Biochemist: The target is the tail completion protein: MAGTSRDTKALVMAALAAALPSTEVVSTVPYANGDPPDPLVLVIATGGQGQHHRVLSTGQVTIDSFAPTTGQAMRLALRVDAVINALVAGHDWPVTKVTGNAPAESPDPTITAARATATYQITTRNQP

The starting nanobody, numbered sequentially along its chain, is: ELQLVESGGGLVQAGGSLTVSCAASGFTISDYPEGWSRQAPGKERELVAAILSTGYIIYADTVKGRFTISRDNAKNTLYLQMNSLKPEDTAMYYCAKHVVSEGRATTYWGQGTQVTVSG

This is the structural model for those sequences.
């Protein structure tokens, strides 16, 4: 019996909110008539390997960091990167592996805020 | 409804110790990340320490080795033990609970407890 995969997006959002108390963390951003609030971090579940080895799951998240300038957006993305990579710490902690790419500038031509993005693969132990 | 109530603040001499606590009601504190932030006059609120829902603990560099965050699930209470206090630690200390629901992370704050370090 493989157990239940963890909600990787929720785990990531909660960690970011705790580590970055002045930054809004969301999984949807209303772009209908304006720029996202800044500073803001958007976390999107983007798949991943799923369950493997019967007791592990790897989920993938793509994280966008928004700020008024490209330098500010990259600095926010690097703070996010540090938080995500620190998730692999201590025993009895369910996160066993984190991989990902360095944050990159990723402008969105429909808004005036700057955006930086990175994608991470996060491996966790399944829930019993 | 969620309520967070800090207590234990006060005046302490430099080099001294103090424990602040945060009692939570309205939900189980272990289901969501929780932590302590502080704000000195004229400065932005800054993270002091946090416990993630999975038990991972984060400390600000300025307090590592001096402060210890912990929780008591039976009392639904979060603690911050502060040792080797410095005047620079003077601030209003707030506990926080970070809830993720319907695509959004929301932070609930307590009212704060004042810690003043003299000397």
């Amino acid at each position: 019996m493989a157990g239940t995969s963890r909600d990787t997006k929720a785990l990531v959002m909660a960690a970011l909110a705790a580590a970055l108390p002045s930054t809004e963390v969301v999984s949807t951003v209303p772009y209908a008539n304006g720029d996202p609030p800044d500073p803001l971090v958007l976390v999107i579940a983007t798949g991943g390997q799923g369950q493997h080895h019967r007791v592990l799951s790897t989920g993938q998240v793509t994280i966008d960091s928004f700020a008024p300038t490209t330098g500010q957006a990259m600095r926010l993305a690097l703070r996010v990167d540090a938080v995500i990579n620190a998730l692999v710490a201590g025993h009895d902690w369910p996160v066993t592996k984190v991989t990902g790419n360095a944050p990159a500038e990723s402008p969105d031509p429909t808004i005036t805020a700057a955006r930086a993005t990175a994608t991470y693969q996060i491996t966790t132990r399944n829930q019993p | 409804e969620l309520q967070l109530v800090e207590s234990g603040g006060g005046l302490v001499q430099a080099g001294g110790s103090l424990t602040v606590s945060c009692a939570a009601s309205g939900f189980t504190i272990s289901d969501y990340p929780e932590g302590w932030s502080r704000q000195a006059p004229g400065k932005e609120r800054e993270l002091v320490a946090a416990i993630l829902s999975t038990g991972y603990i984060i400390y600000a560099d300025t307090v590592k080795g001096r402060f210890t965050i912990s929780r008591d699930n039976a009392k639904n209470t979060l603690y911050l033990q502060m040792n080797s206090l410095k005047p620079e630690d003077t601030a209003m200390y707030y506990c926080a609970k970070h809830v993720v629901s319907e695509g959004r992370a929301t932070t609930y704050w307590g009212q704060g407890t004042q810690v003043t370090v003299s000397g």

Structural biologist: All structures and binding changes here come from a model's prediction and rating of each interface, not from measurement.

Biochemist: What does I58L do in the first trial?

Structural biologist: It scores above the starting design and becomes the baseline. In the binder's CDR2, Ile58 rests against target Ala19, whereas Leu58 only grazes it. The contacts don't explain the gain.

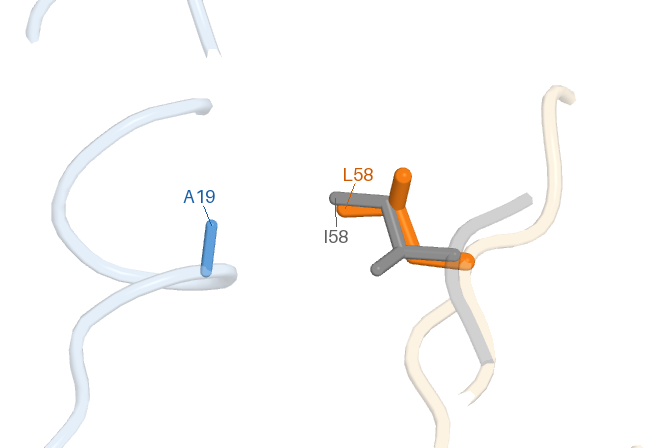
I58L beside target Ala19, with the old side chain gray, the new one orange and target residues blue. The close-ups each come from a single predicted structure, whose polar contacts are dashed; the discussion ignores those that don't recur across predictions.

Biochemist: And S53Y, in the same loop?

Structural biologist: Predicted affinity is about the same, so serine stays. Ser53 has no consistent partner, while Tyr53 reaches target Leu11. Binder Leu52 and Arg104 lose their packing against target Trp93 and Val26, respectively, which may cancel the benefit.

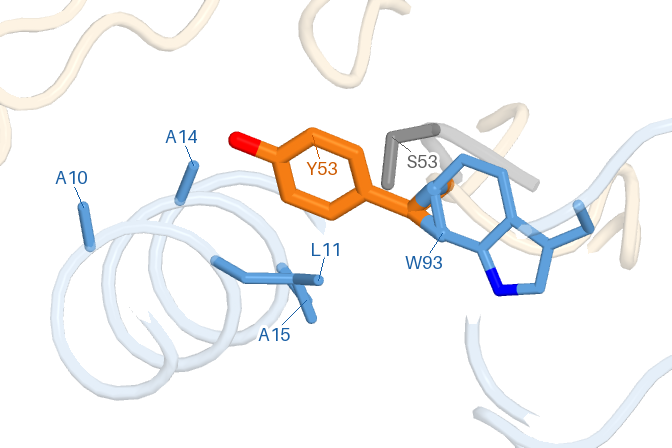
S53Y, with the old binder overlaid on the new pose, near target Leu11, Ala14 and Trp93.

Biochemist: What about A105K in CDR3?

Structural biologist: That scores far below the baseline. Binder Ala105 sits against target Val25, and their backbones share a hydrogen bond. With lysine, the binder cannot be placed reliably. A long, charged side chain may suit this nonpolar spot poorly.

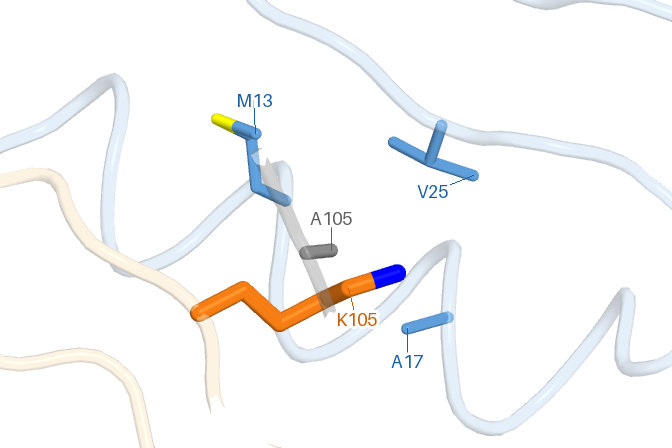
A105K with target Met13, Ala17 and Val25.

Biochemist: How does A50M fare?

Structural biologist: It is predicted to bind much worse. Ala50 in CDR2 lightly brushes target Ala18, and the methionine variant has no dependable pose. There may be too little room against the target helix for a longer side chain.

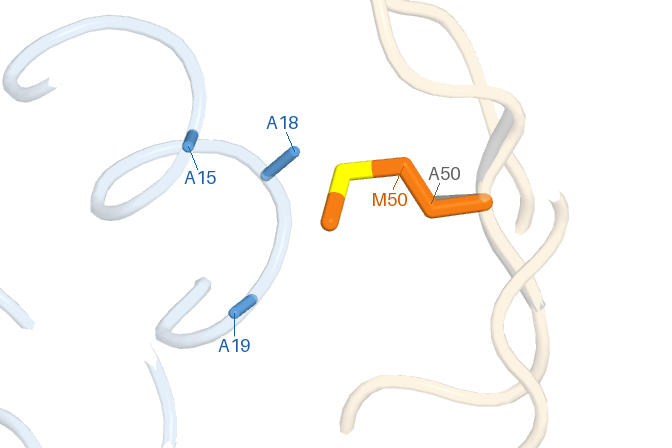
A50M, overlaid on the earlier design's pose, near target Ala15, Ala18 and Ala19.

Biochemist: Back at binder position 53, what does S53R give?

Structural biologist: Lower predicted affinity. Serine has no steady contact to lose, and the arginine variant's placement is too uncertain to interpret. Since tyrosine is tolerated, charge is a likelier cause than size alone.

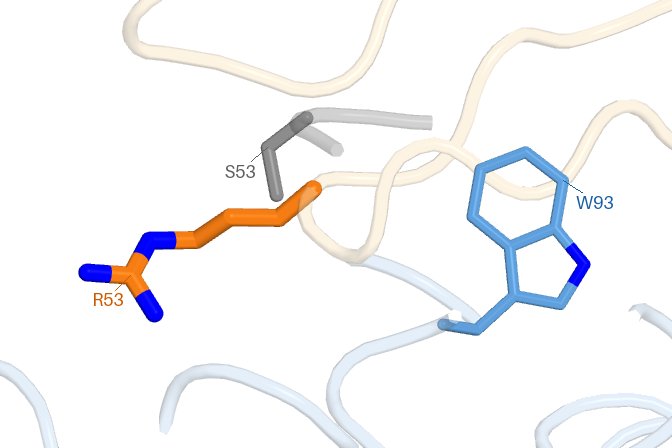
S53R near target Trp93.

Biochemist: What happens with Y56V?

Structural biologist: It is predicted to bind better and is carried forward. Tyr56 in CDR2 lies against target Ala89 and Trp93, and valine keeps only Trp93. Binder Leu52 and Thr54 both leave Trp93, while Thr54 gains target Leu11. A compact hydrophobic residue may let the loop settle more comfortably.

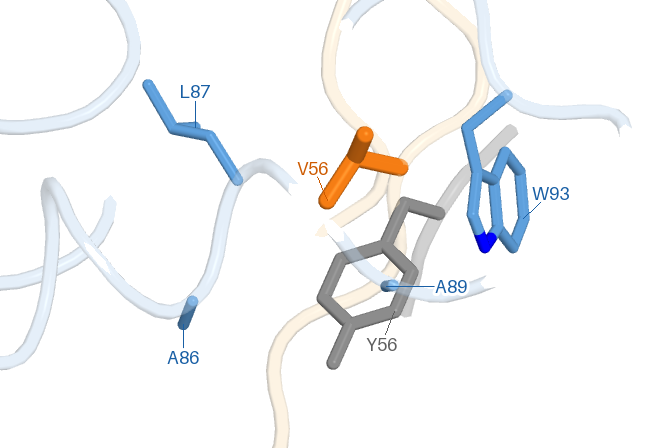
Y56V with target Ala86, Leu87, Ala89 and Trp93.

Biochemist: And P33A in CDR1?

Structural biologist: This scores above the baseline and replaces it. Both residues touch target Ala14, but neighboring binder Tyr32 now meets target Ala10 and Ala14. In the framework, Arg45 trades a hydrogen bond to target Ser22 for packing against Pro21. Removing proline's rigid ring may help CDR1 lie along the helix.

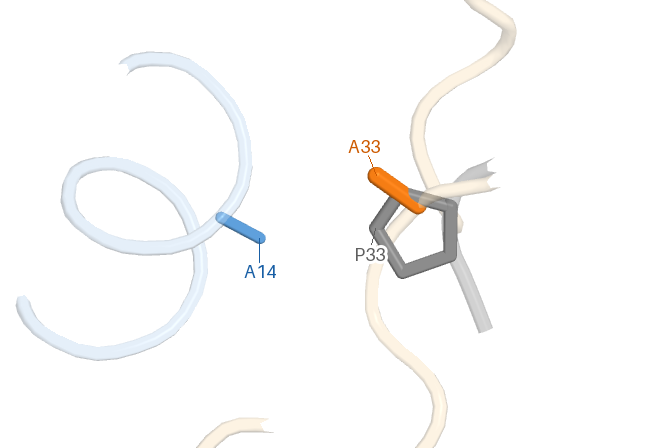
P33A beside target Ala14.

Biochemist: How does V56W compare?

Structural biologist: Its predicted affinity is lower, so valine remains. In the current baseline, Val56 only skims target Ala86, Leu87, Ala89 and Trp93. Tryptophan presses against Ala86, Leu87 and Trp93 and hydrogen-bonds to the Ala86 backbone, while binder Arg45 loses target Pro21. As with tyrosine, a large ring here may compromise the fit elsewhere.

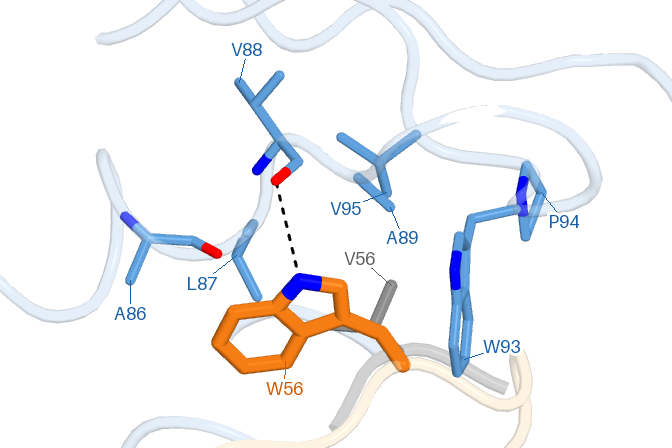
V56W among target residues including Ala86, Leu87 and Trp93.

Biochemist: What does G103Y do in CDR3?

Structural biologist: It scores about level with the baseline and isn't kept. Either residue forms a backbone hydrogen bond with target Ser27. The variant adds bonds to Ser27 from the backbones of binder Glu102 and Tyr103, without evident benefit. These are main-chain contacts, which may be why the ring matters little.

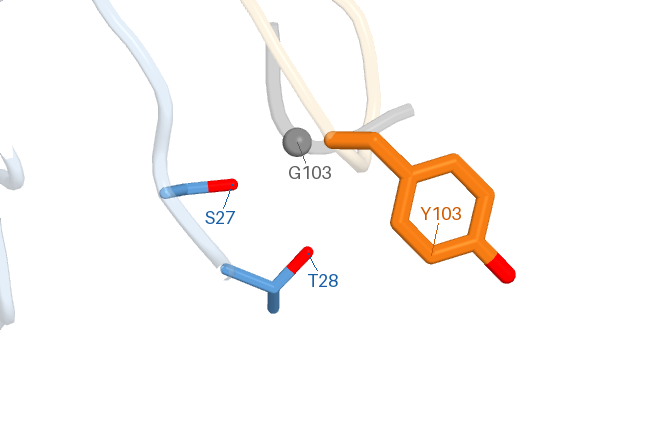
G103Y with target Ser27 and Thr28.

Biochemist: What about the pair L52F/G55A?

Structural biologist: Predicted affinity is far lower. In CDR2, Leu52 contacts target Leu11 and Ala15, whereas Phe52 contacts Ala14, Ala15 and Trp93. Binder Gly55 grazes target Trp93, and Ala55 has no stable partner. Binder Leu47 gains target Ala18, but binder Tyr32 and Ala33 lose Ala14, and Thr54 loses Leu11. The ring may displace CDR1 from the helix, though losing glycine's flexibility could also matter.

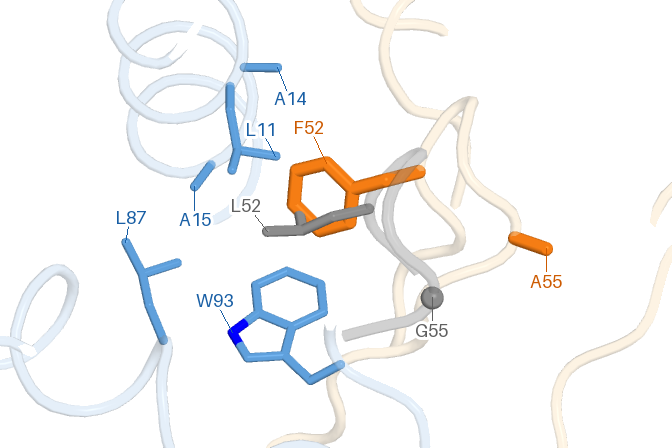
L52F/G55A near target Leu11, Ala14, Ala15 and Trp93.

Biochemist: And H98V?

Structural biologist: It is predicted to bind about equally well, so histidine stays. His98 in CDR3 covers target Ala17 and Ala18. Valine keeps both and adds Ala14, while binder Arg45 loses target Pro21. These alanines seem to need simple packing more than histidine's polar ring.

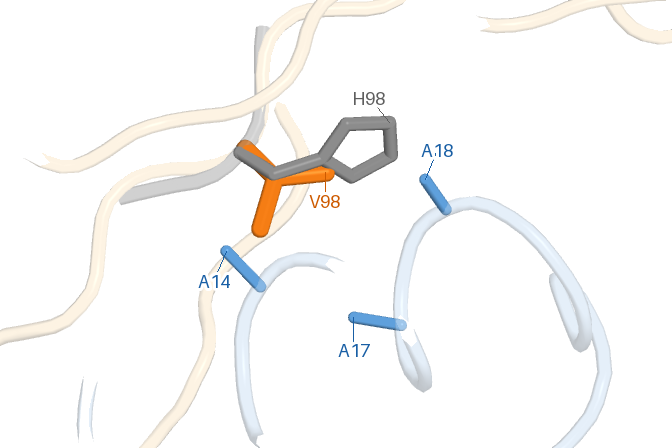
H98V with target Ala14, Ala17 and Ala18.

Biochemist: How does Y32L/T54V turn out?

Structural biologist: Predicted affinity is higher, and both edits join the baseline. Binder Leu32 keeps tyrosine's contacts with target Ala10 and Ala14. Binder Val54 keeps threonine's contacts with target Leu11 and Pro94 and adds Arg6. Each edit removes a hydroxyl next to a largely nonpolar surface, which may help, but this trial cannot apportion the credit.

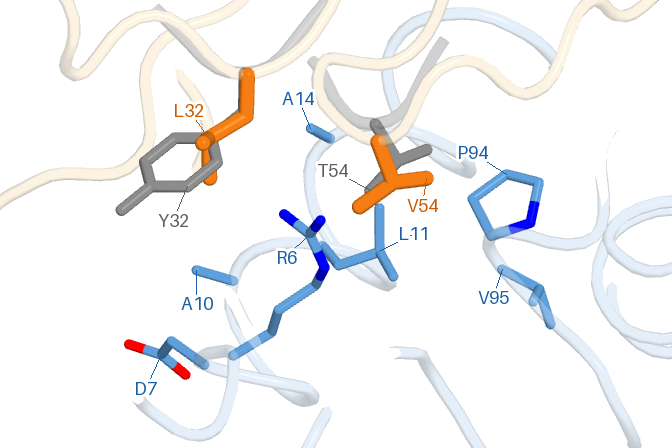
Y32L/T54V with target Arg6, Ala10, Leu11, Ala14 and Pro94.

Biochemist: What comes of L52Y/V54Y?

Structural biologist: The pair scores far below the baseline. Binder Tyr52 touches target Ala15 as leucine does, and Tyr54 holds target Leu11 and Pro94 but loses Arg6. Binder Val56 shifts from target Leu87 to Trp93. Two rings may crowd CDR2, although these modest changes don't fully explain so large a drop.

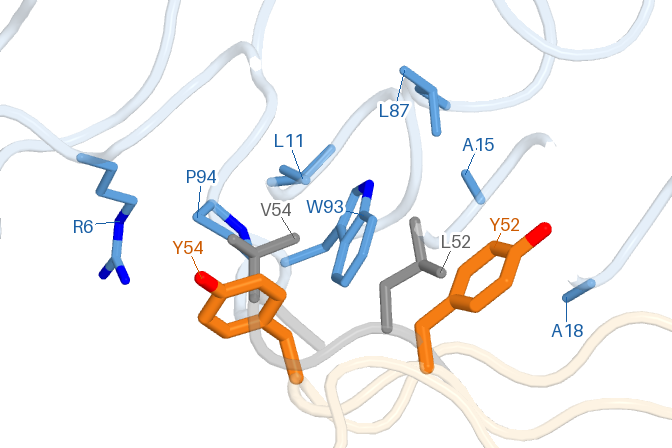
L52Y/V54Y near target Arg6, Leu11, Ala15 and Pro94.

Biochemist: And T107W?

Structural biologist: That variant is predicted to bind far worse. Thr107 in CDR3 just reaches target Ala17, and tryptophan leaves no trustworthy arrangement to inspect. Its bulk might keep the binder from seating against the helix.

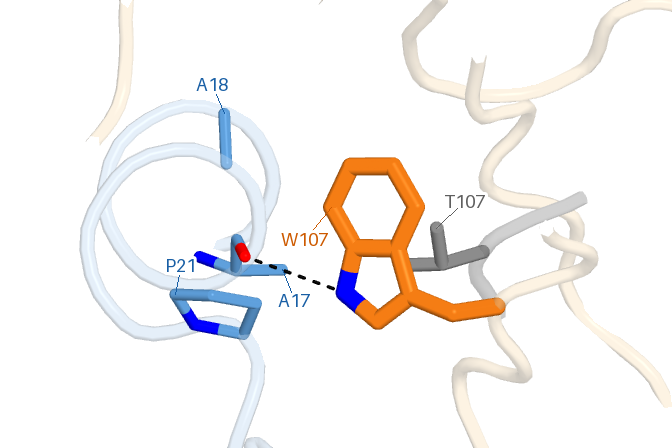
T107W near target Ala17, Ala18 and Pro21.

Biochemist: What does G103V change?

Structural biologist: Predicted affinity is essentially unchanged, and glycine is retained. Valine preserves the backbone pairing with target Ser27, and the backbones of binder Glu102 and Val103 add bonds to it. This echoes tyrosine and again suggests that the side chain matters little.

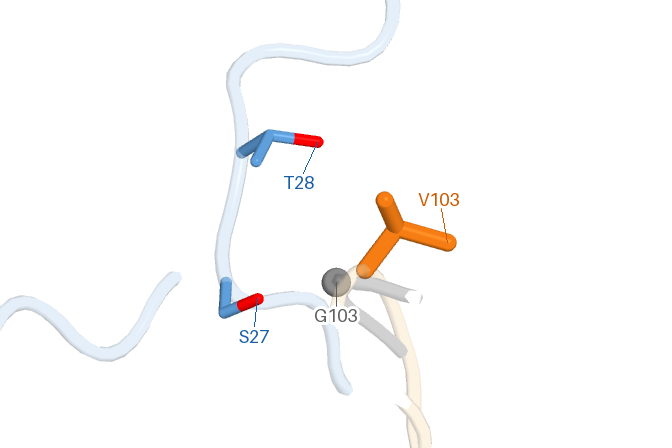
G103V beside target Ser27 and Thr28.

Biochemist: How about V54N/S101G?

Structural biologist: It scores roughly the same as the baseline, so neither edit is kept. Binder Asn54 retains target Leu11 and Pro94 but drops Arg6, while binder Ile57 gains target Trp93. Position 101 in CDR3 makes no lasting contact either way. A small polar residue thus seems acceptable at 54, at least in this pairing.

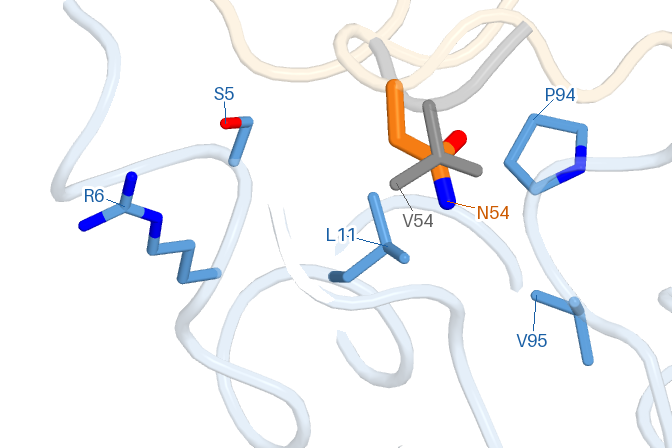
V54N with target Arg6, Leu11 and Pro94.

Biochemist: What is the result for L52I/A105K?

Structural biologist: It is predicted to bind worse. Binder Ile52 keeps leucine's contact with target Ala15. Lys105 lies against target Ala17, giving up alanine's packing and backbone bond with Val25. Binder Gly103 swaps its backbone pairing with target Ser27 for another hydrogen bond, and Arg104 loses its salt bridge to target Glu24. Elsewhere, binder Leu58 leaves target Ala86, while framework Ser37 and Arg45 gain target Pro21 and Ser22, respectively. Lysine may pull CDR3 off the target strand, consistent with its poor showing alone, though isoleucine could contribute.

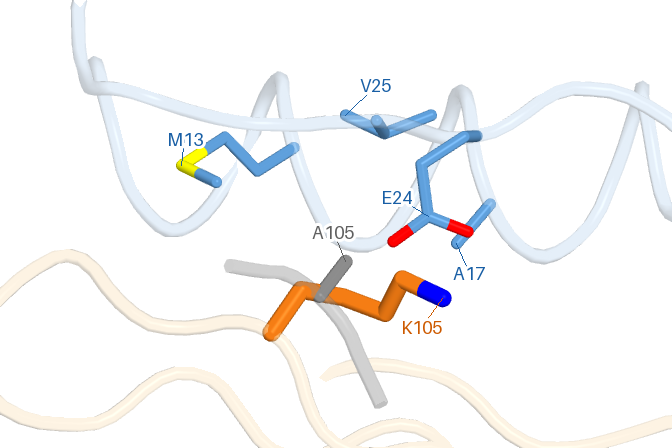
A105K with target Met13, Ala17, Glu24 and Val25.

Biochemist: And A105L?

Structural biologist: Predicted affinity holds about steady, and alanine stays. Leucine also gives up target Val25, but settles against Met13 and Ala17. Binder Gly103, Leu58 and Arg45 change as in the previous trial, and Val100 loses target Ala14, yet the salt bridge survives. Hydrophobic packing on the helix may compensate for the lost strand pairing, so length alone is unlikely to be lysine's problem.

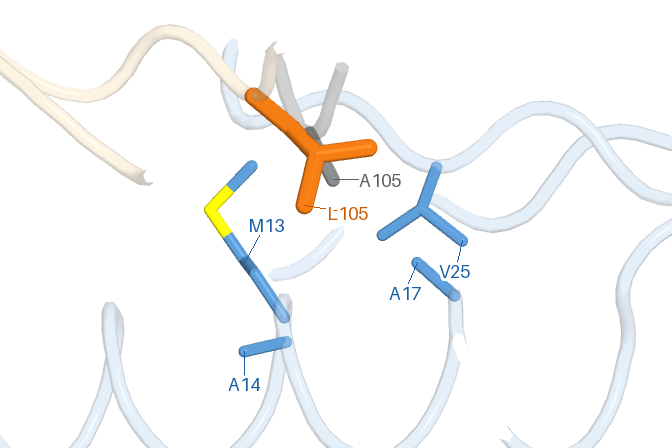
A105L with target Met13, Ala14, Ala17 and Val25.

Biochemist: Which design ranks highest overall?

Structural biologist: The one carrying Y32L/P33A/T54V/Y56V/I58L, which scores far above the start and has a confidently predicted interface: ELQLVESGGGLVQAGGSLTVSCAASGFTISDLAEGWSRQAPGKERELVAAILSVGVILYADTVKGRFTISRDNAKNTLYLQMNSLKPEDTAMYYCAKHVVSEGRATTYWGQGTQVTVSG

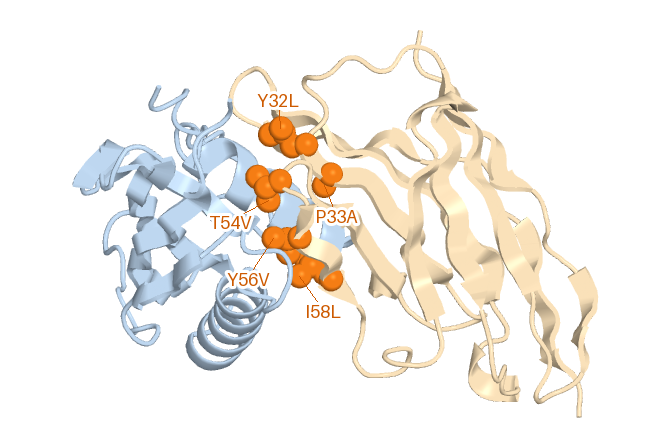
The whole final complex, with the target pale blue, the binder pale orange and side chains that differ from the start as orange spheres.

Biochemist: So what does this target want from a binder?

Structural biologist: The predictions favor compact, mostly nonpolar side chains against its alanine-rich helices. Binder Leu32, Ala33, Leu52, His98 and Val100 cover the helical face from target Ala10 to Ala18, with valine also acceptable at 98. In CDR2, Val54 meets target Arg6, Leu11 and Pro94, Val56 meets Leu87, Pro94 and Val95, and Leu58 meets Ala86. Framework Leu47 rests on target Ala19, and Arg45 and Trp109 on Pro21.

The polar contacts come from CDR3, where the backbones of Gly103 and Ala105 pair with target Ser27 and Val25, and Arg104 forms a salt bridge with target Glu24. Position 103 tolerates larger side chains, and 105 accepts alanine or leucine.

On the binder, the predictions disfavor proline at 33, aromatic rings at 56, methionine at 50, tryptophan at 107 and positive charge at 53 or 105. Aromatics at 52 also look risky, though they appear only in paired edits.